Mutating an antibody Fv against Thor profilin

The target was Thor profilin, from a Thorarchaeota archaeon: MSDPVMDAYTQAYNSSGNMVQAFGVISESGQVLWQSNNWDLTADASTLMSAVKSRASSVIQNQVKYSTMRSTPESLVARNVQGSGILILTKIDTTSDRWVVAWADAQAQPDGVYVDVDRAAKTLRGKI

The starting Fv, numbered sequentially along each chain, was: VH: EVTLKESGPALVKPTQTLTLTCTFSGFSLGTSMVAIGWIRQPPGKALEWLANIDATDKKSYNPSLKNRLTISKDTSKNQVVLTMTNMDPVDTATYYCARVDPLAIGVWGQGTMVTVSS VL: DIQMTQSPSSLSASVGDRVTITCLASEDIEKLLAWYQQKPGKAPKLLIYAASYLESGVPSRFSGSGSGTDYTLTISSLQPEDFATYYCQQYGVLPLTFGGGTKVEIK

All structures and binding outcomes described here were computed, not measured.

The first variant combined heavy-chain T31S, M33F and D101E with light-chain G92Q, and predicted binding was essentially unchanged. In CDR-H1, Phe33 lay against target Ala22, Trp39 and Trp103 as methionine had, but lost its contact with target Gln21 and its backbone hydrogen bond to Asn38. The backbone of light-chain Gln92 gained a bond to target Asn37. Gains and losses may have cancelled, and the starting design remained the running best.

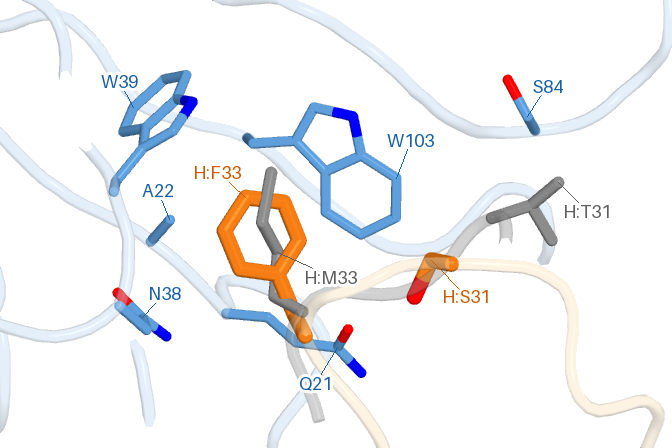
Heavy-chain M33F and T31S are shown near target Gln21, Trp39, Ser84 and Trp103, with old side chains gray, new ones orange and target residues blue. Throughout, dashed lines are the polar contacts of just the one model drawn; the text goes by what most predictions agree on, which may be fewer bonds.

With light-chain Y49L and Y53Q, predicted affinity fell, and the pair was dropped. Leu49, in the framework, still touched target Tyr13 but could not replace the tyrosine's hydrogen bond to Asn14. Gln53 in CDR-L2 also lost target Asn14, though it bonded to the backbone of Asp7. Heavy-chain Met33 and Pro102 lost packing too, suggesting a wider shift in the interface.

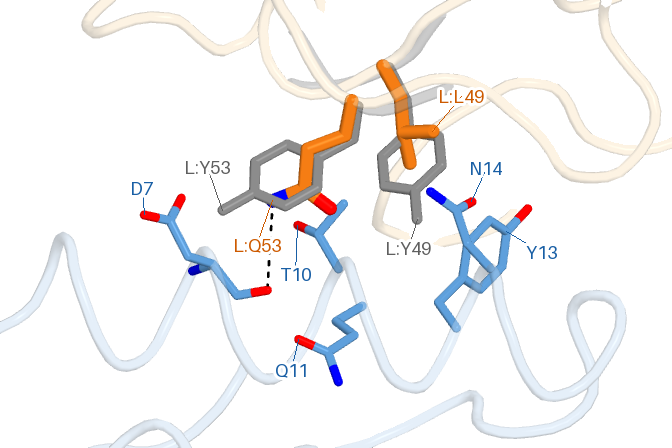
Light-chain Y53Q and Y49L appear beside target Asp7, Thr10, Tyr13 and Asn14, with the old binder superposed on the new pose.

Heavy-chain G30T, S32I, M33F and D101E were predicted to be beneficial and became the running best. Ile32 packed against target Trp103, which serine had only grazed, and Phe33 covered target Gln21, Ala22, Asn38, Trp39 and Trp103. Heavy-chain Thr31 left target Ser84 for Trp103 and Asp105, while Thr30 and Glu101 on the same chain made little or no contact. A larger nonpolar surface against the tryptophan plausibly explains the gain, though no mutation was tested alone.

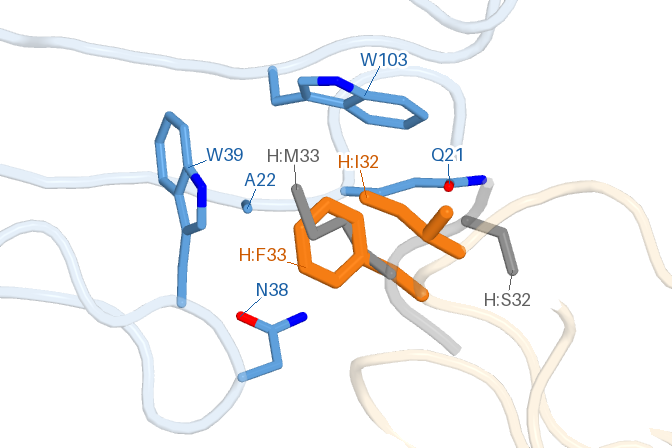
Heavy-chain M33F and S32I are drawn with target Gln21, Ala22, Asn38, Trp39 and Trp103.

Adding heavy-chain T31S and light-chain V93L raised predicted affinity, and both were carried forward. Heavy-chain Ser31 stayed against target Trp103 but hydrogen-bonded to Gln21, whereas threonine had bonded to Asp105. Heavy-chain Glu101 also gained a hydrogen bond to target Tyr13. Neither valine nor leucine at light-chain position 93 made a lasting contact, so any contribution there was presumably indirect.

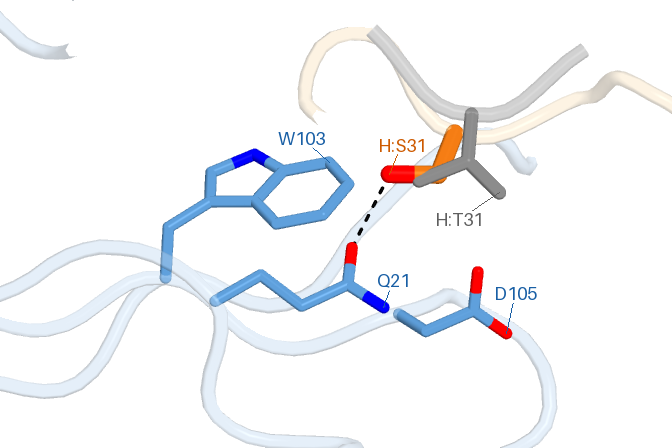
Heavy-chain T31S is shown among target Gln21, Trp103 and Asp105.

Heavy-chain F33R and L103F were disfavored by the calculation and set aside. Arg33 kept the phenylalanine's neighbors and bonded to the backbone of target Asn38, while Phe103 in CDR-H3 extended to target Met6. Elsewhere, heavy-chain Glu101 lost its bond to target Tyr13, and light-chain Leu32 left target Asn37. Placing a charge in a largely nonpolar patch, or accommodating a bulkier ring, may have cost more than the new contacts returned.

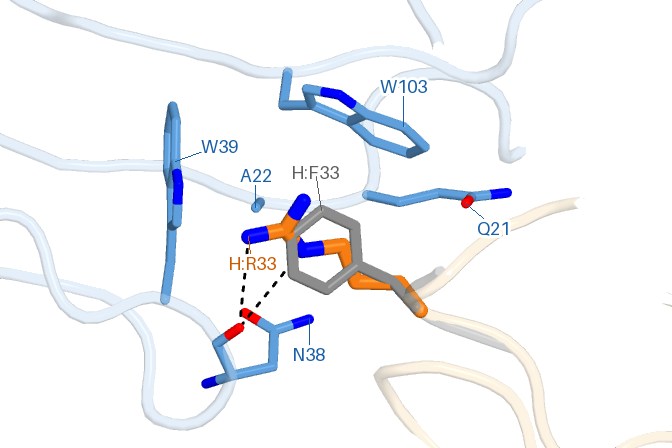
Heavy-chain F33R is seen with target Gln21, Ala22, Asn38, Trp39 and Trp103.

Light-chain Y53D and Y91E were predicted to be neutral, leaving the running best in place. Asp53 gave up most of the tyrosine's packing against target Thr10 and Gln11, apparently at little net cost. Light-chain residue 91 kept its hydrogen bond to target Asn37, which came from the backbone and so needed no particular side chain.

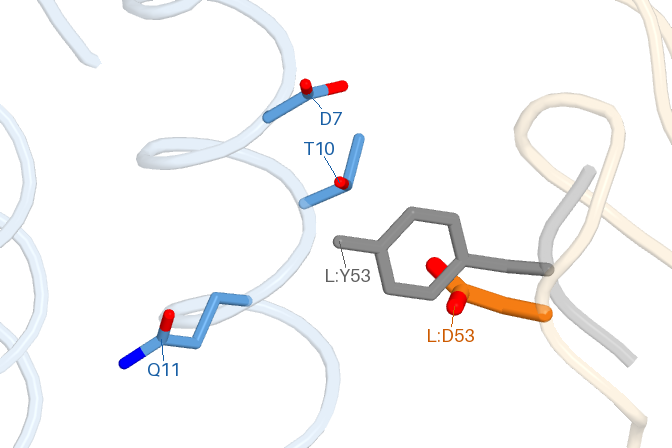
Light-chain Y53D is drawn beside target Asp7, Thr10 and Gln11.

Heavy-chain A104K with light-chain G92Q slightly improved predicted binding and became the running best. Where alanine had made no stable contact, Lys104 in CDR-H3 lay against target Tyr13 and hydrogen-bonded to Asn18. Lysine suits such a site, having an aliphatic stem for the ring and an amine for the amide. The light-chain Gln92 backbone bonded to target Asn37, but light-chain Tyr49 lost its bond to target Asn14, perhaps limiting the gain.

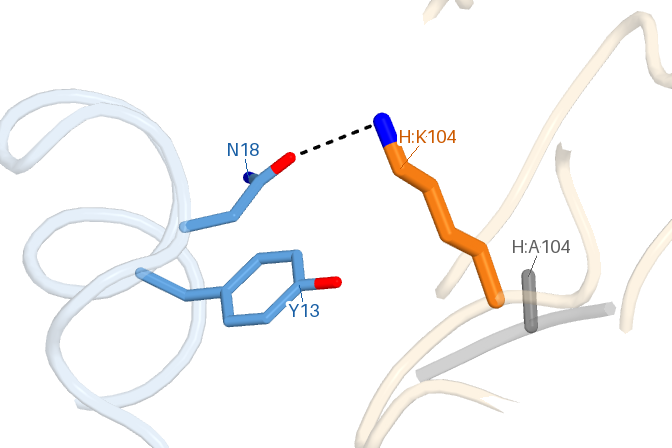
Heavy-chain A104K is shown with target Tyr13 and Asn18.

Heavy-chain S31T, I32S, F33M and K104A restored the starting residues at those positions, and predicted affinity fell sharply. Ser32 exchanged packing against target Trp103 for a bond to the backbone of Asn38, and Ala104 reached neither target Tyr13 nor Asn18. Heavy-chain Leu103 and light-chain Leu32 also lost packing. New hydrogen bonds seemingly could not compensate, and the reversions were discarded.

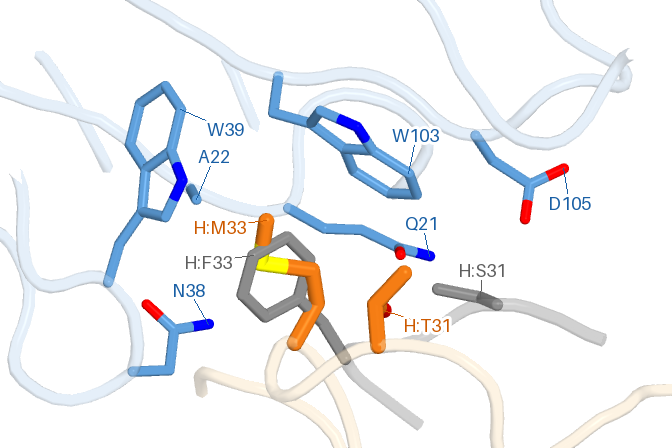
Heavy-chain F33M and S31T appear with target Gln21, Asn38, Trp39, Trp103 and Asp105.

Light-chain L32F and Y53F left predicted binding about the same and were not kept. Phe32 in CDR-L1 added target Trp34 to the leucine's contacts with Met6 and Asn37. Light-chain Phe53 stayed against target Thr10 but, lacking a hydroxyl, lost the bond to Asp7. The extra packing may simply have balanced the loss of polar contacts.

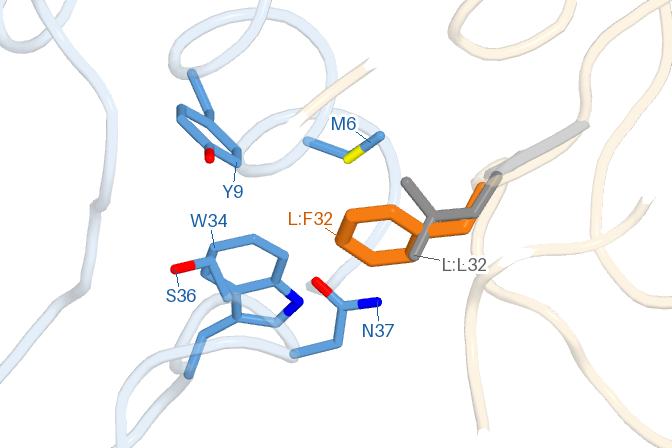
Light-chain L32F is drawn among target Met6, Tyr9, Trp34 and Asn37.

Heavy-chain F33R with L103P was predicted to be strongly deleterious and was rejected. The complex could not be modelled reliably, so its contacts offer no explanation. Proline might have distorted CDR-H3 while removing the leucine's packing against target Tyr9, Thr10 and Tyr13.

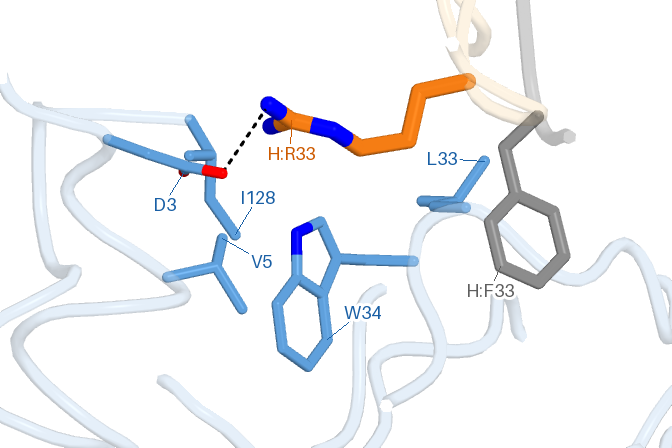
Heavy-chain F33R is shown with target Asp3, Val5, Leu33, Trp34 and Ile128, the old binder superposed on the new pose.

The pairing of heavy-chain L103T with light-chain E30F greatly reduced predicted binding and was dropped. Heavy-chain Thr103 touched and hydrogen-bonded to target Tyr13 but no longer reached Tyr9 or Thr10. Light-chain residue 30 only brushed the target either way, so the likelier cause was the shorter, more polar side chain covering less of the target helix.

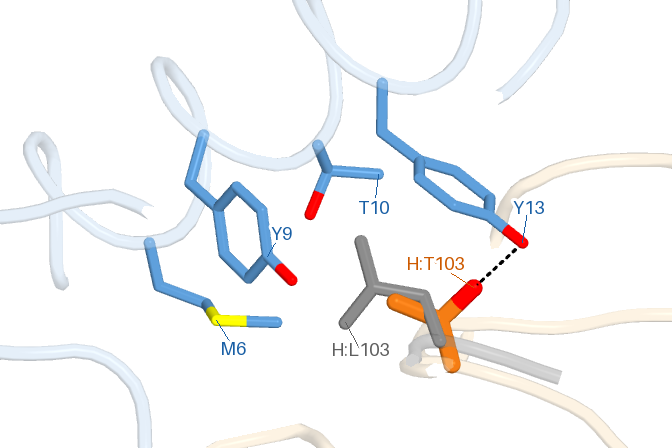
Heavy-chain L103T is seen beside target Met6, Tyr9, Thr10 and Tyr13.

Heavy-chain L103H and light-chain Y49G were expected to hurt badly, and the running best stood. His103 retained target Tyr9 and Tyr13 but lost Thr10, and glycine removed the light-chain ring that had rested on target Tyr13. Heavy-chain Lys104 also lost its bond to target Asn18. Both mutations probably weakened the nonpolar cover of the same helix.

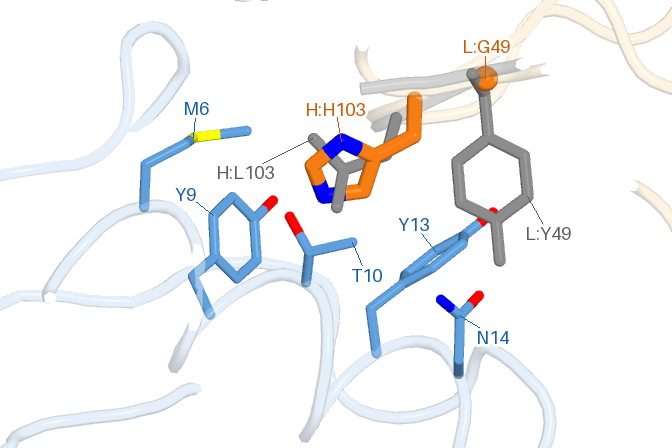
Heavy-chain L103H and light-chain Y49G are drawn with target Tyr9, Thr10, Tyr13 and Asn14.

A variant carrying heavy-chain F33N and L103Y with light-chain Y53N and Q92M was strongly disfavored by the calculation and discarded. It gave no trustworthy binding geometry. Small amides in place of the rings facing target Trp103 and Thr10 could have removed important packing, but the effects cannot be separated.

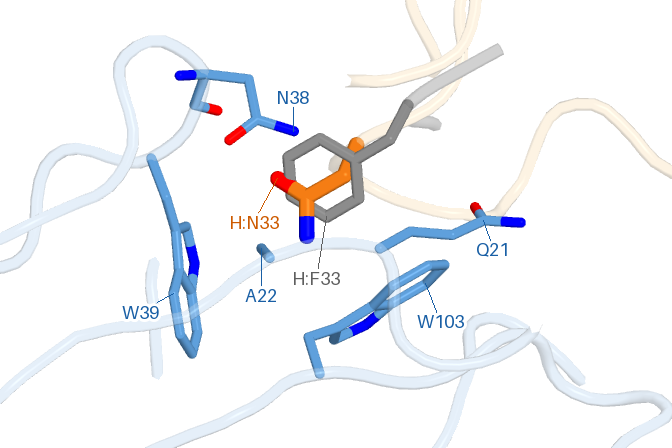
Heavy-chain F33N appears with target Gln21, Ala22, Asn38, Trp39 and Trp103.

With heavy-chain F33I and L103M, predicted affinity fell steeply, and neither was kept. Ile33 lost target Ala22 and Trp39, whereas Met103 retained all the leucine's partners. Heavy-chain Glu101 and Lys104 also lost their interactions with target Tyr13. Hydrophobicity alone thus seemed insufficient, perhaps because a short, branched side chain could not span the patch that phenylalanine covered.

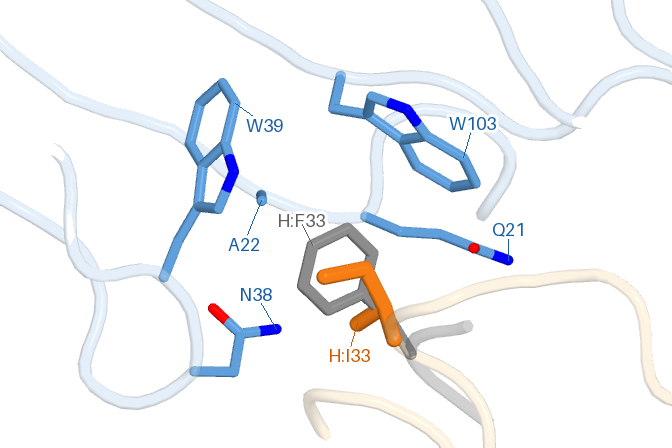
Heavy-chain F33I is shown beside target Gln21, Ala22, Asn38, Trp39 and Trp103.

Heavy-chain F33I with K104N was predicted to be highly deleterious and was set aside. The pose was too uncertain for its contacts to be read. The result was consistent with isoleucine fitting poorly, although asparagine also lacks the long stem that lysine had laid against target Tyr13.

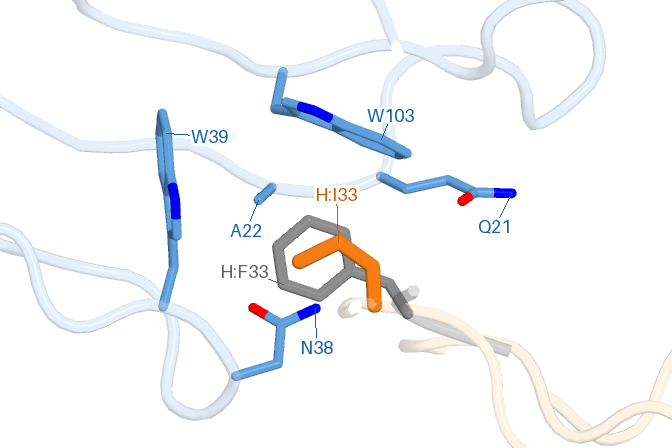
Target Gln21, Ala22, Asn38, Trp39 and Trp103 are drawn with heavy-chain F33I.

Heavy-chain I32T, V100I and E101L with light-chain E30S slightly reduced predicted binding and were not adopted. In the heavy chain, Thr32 only skimmed target Trp103, Leu101 could not hydrogen-bond to target Tyr13, and Lys104 lost its hold on target Tyr13 and Asn18. Heavy-chain Ile100 and light-chain Ser30 made little or no contact. The small penalty suggests that the lost interactions were supporting ones.

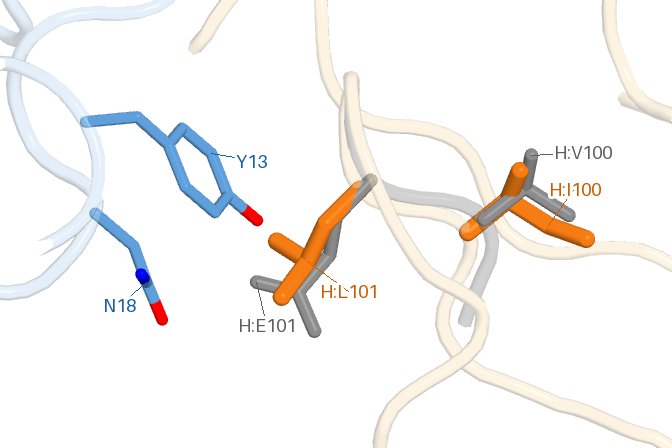
Heavy-chain E101L and V100I are shown with target Tyr13 and Asn18.

Heavy-chain S31L and light-chain L32I were expected to hurt, so the running best was retained. Heavy-chain Leu31 lay against target Trp103 and Asp105 but gave up the serine's hydrogen bond to Gln21. Light-chain Ile32 kept target Met6 and lost Asn37, which also lost its bond to the light-chain Tyr91 backbone. Either disturbance could account for the decline.

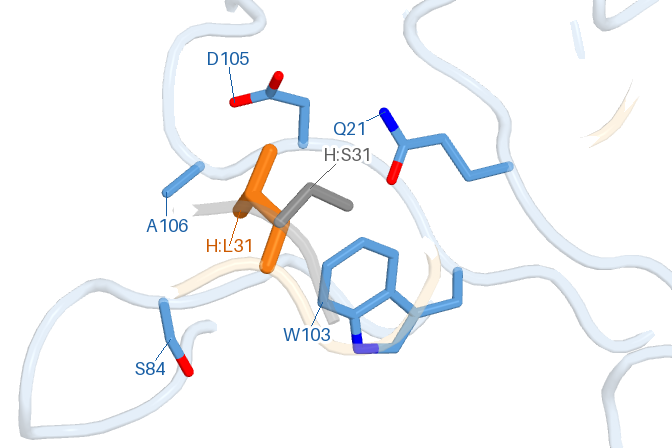
Heavy-chain S31L is seen among target Gln21, Ser84, Trp103 and Asp105.

Heavy-chain T30S, A35S and S60D with light-chain E30N were predicted to be neutral and were not carried forward. None of these heavy-chain positions engaged the target steadily before or after, and light-chain Asn30 only grazed target Ser2, Asp3, Met6 and Trp34. Such peripheral positions probably had little to gain or lose.

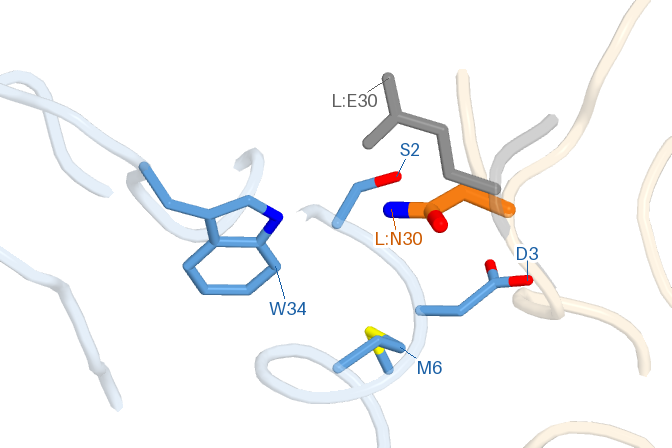
Light-chain E30N is drawn near target Ser2, Asp3, Met6 and Trp34.

The best design overall carried heavy-chain G30T, T31S, S32I, M33F, D101E and A104K with light-chain G92Q and V93L. Its predicted binding was greatly improved over the start, and its interface was modelled with confidence.

Its sequence was: VH: EVTLKESGPALVKPTQTLTLTCTFSGFSLTSIFVAIGWIRQPPGKALEWLANIDATDKKSYNPSLKNRLTISKDTSKNQVVLTMTNMDPVDTATYYCARVEPLKIGVWGQGTMVTVSS VL: DIQMTQSPSSLSASVGDRVTITCLASEDIEKLLAWYQQKPGKAPKLLIYAASYLESGVPSRFSGSGSGTDYTLTISSLQPEDFATYYCQQYQLLPLTFGGGTKVEIK

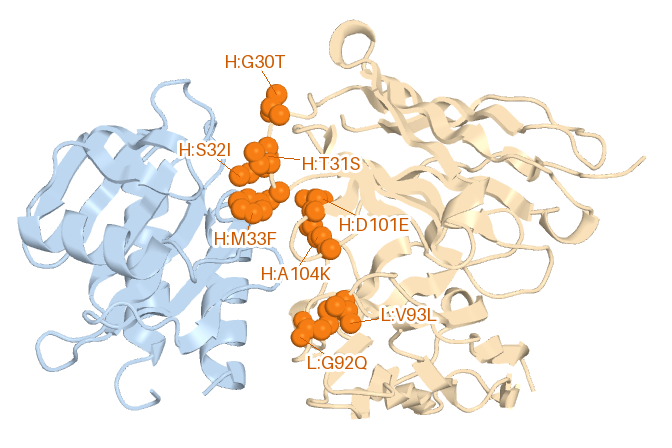
The whole final complex is shown with the target pale blue, the binder pale orange and side chains that differ from the start as orange spheres.

The predictions favored close packing on two parts of this target. The patch formed by target Gln21, Ala22, Asn38, Trp39 and Trp103 was best served by CDR-H1, with a flat phenylalanine at heavy-chain 33, a nonpolar isoleucine at 32 and a small, hydrogen-bonding serine at 31. The helix bearing target Tyr9, Thr10 and Tyr13 was best served by leucine at heavy-chain 103, alongside Pro102, with Glu101 and Lys104 offering polar groups to target Tyr13 and Asn18. The light chain supported these with Tyr49 against target Tyr13, leucine or phenylalanine at 32 against target Met6, and backbone hydrogen bonds from 91 and 92 to target Asn37.

The calculations disfavored charged, small polar or beta-branched residues at heavy-chain 33, every replacement tried for heavy-chain Leu103, and removal of the ring at light-chain 49, although each was tested only alongside other mutations. They left more room at light-chain 53 and 91 and at positions outside the interface.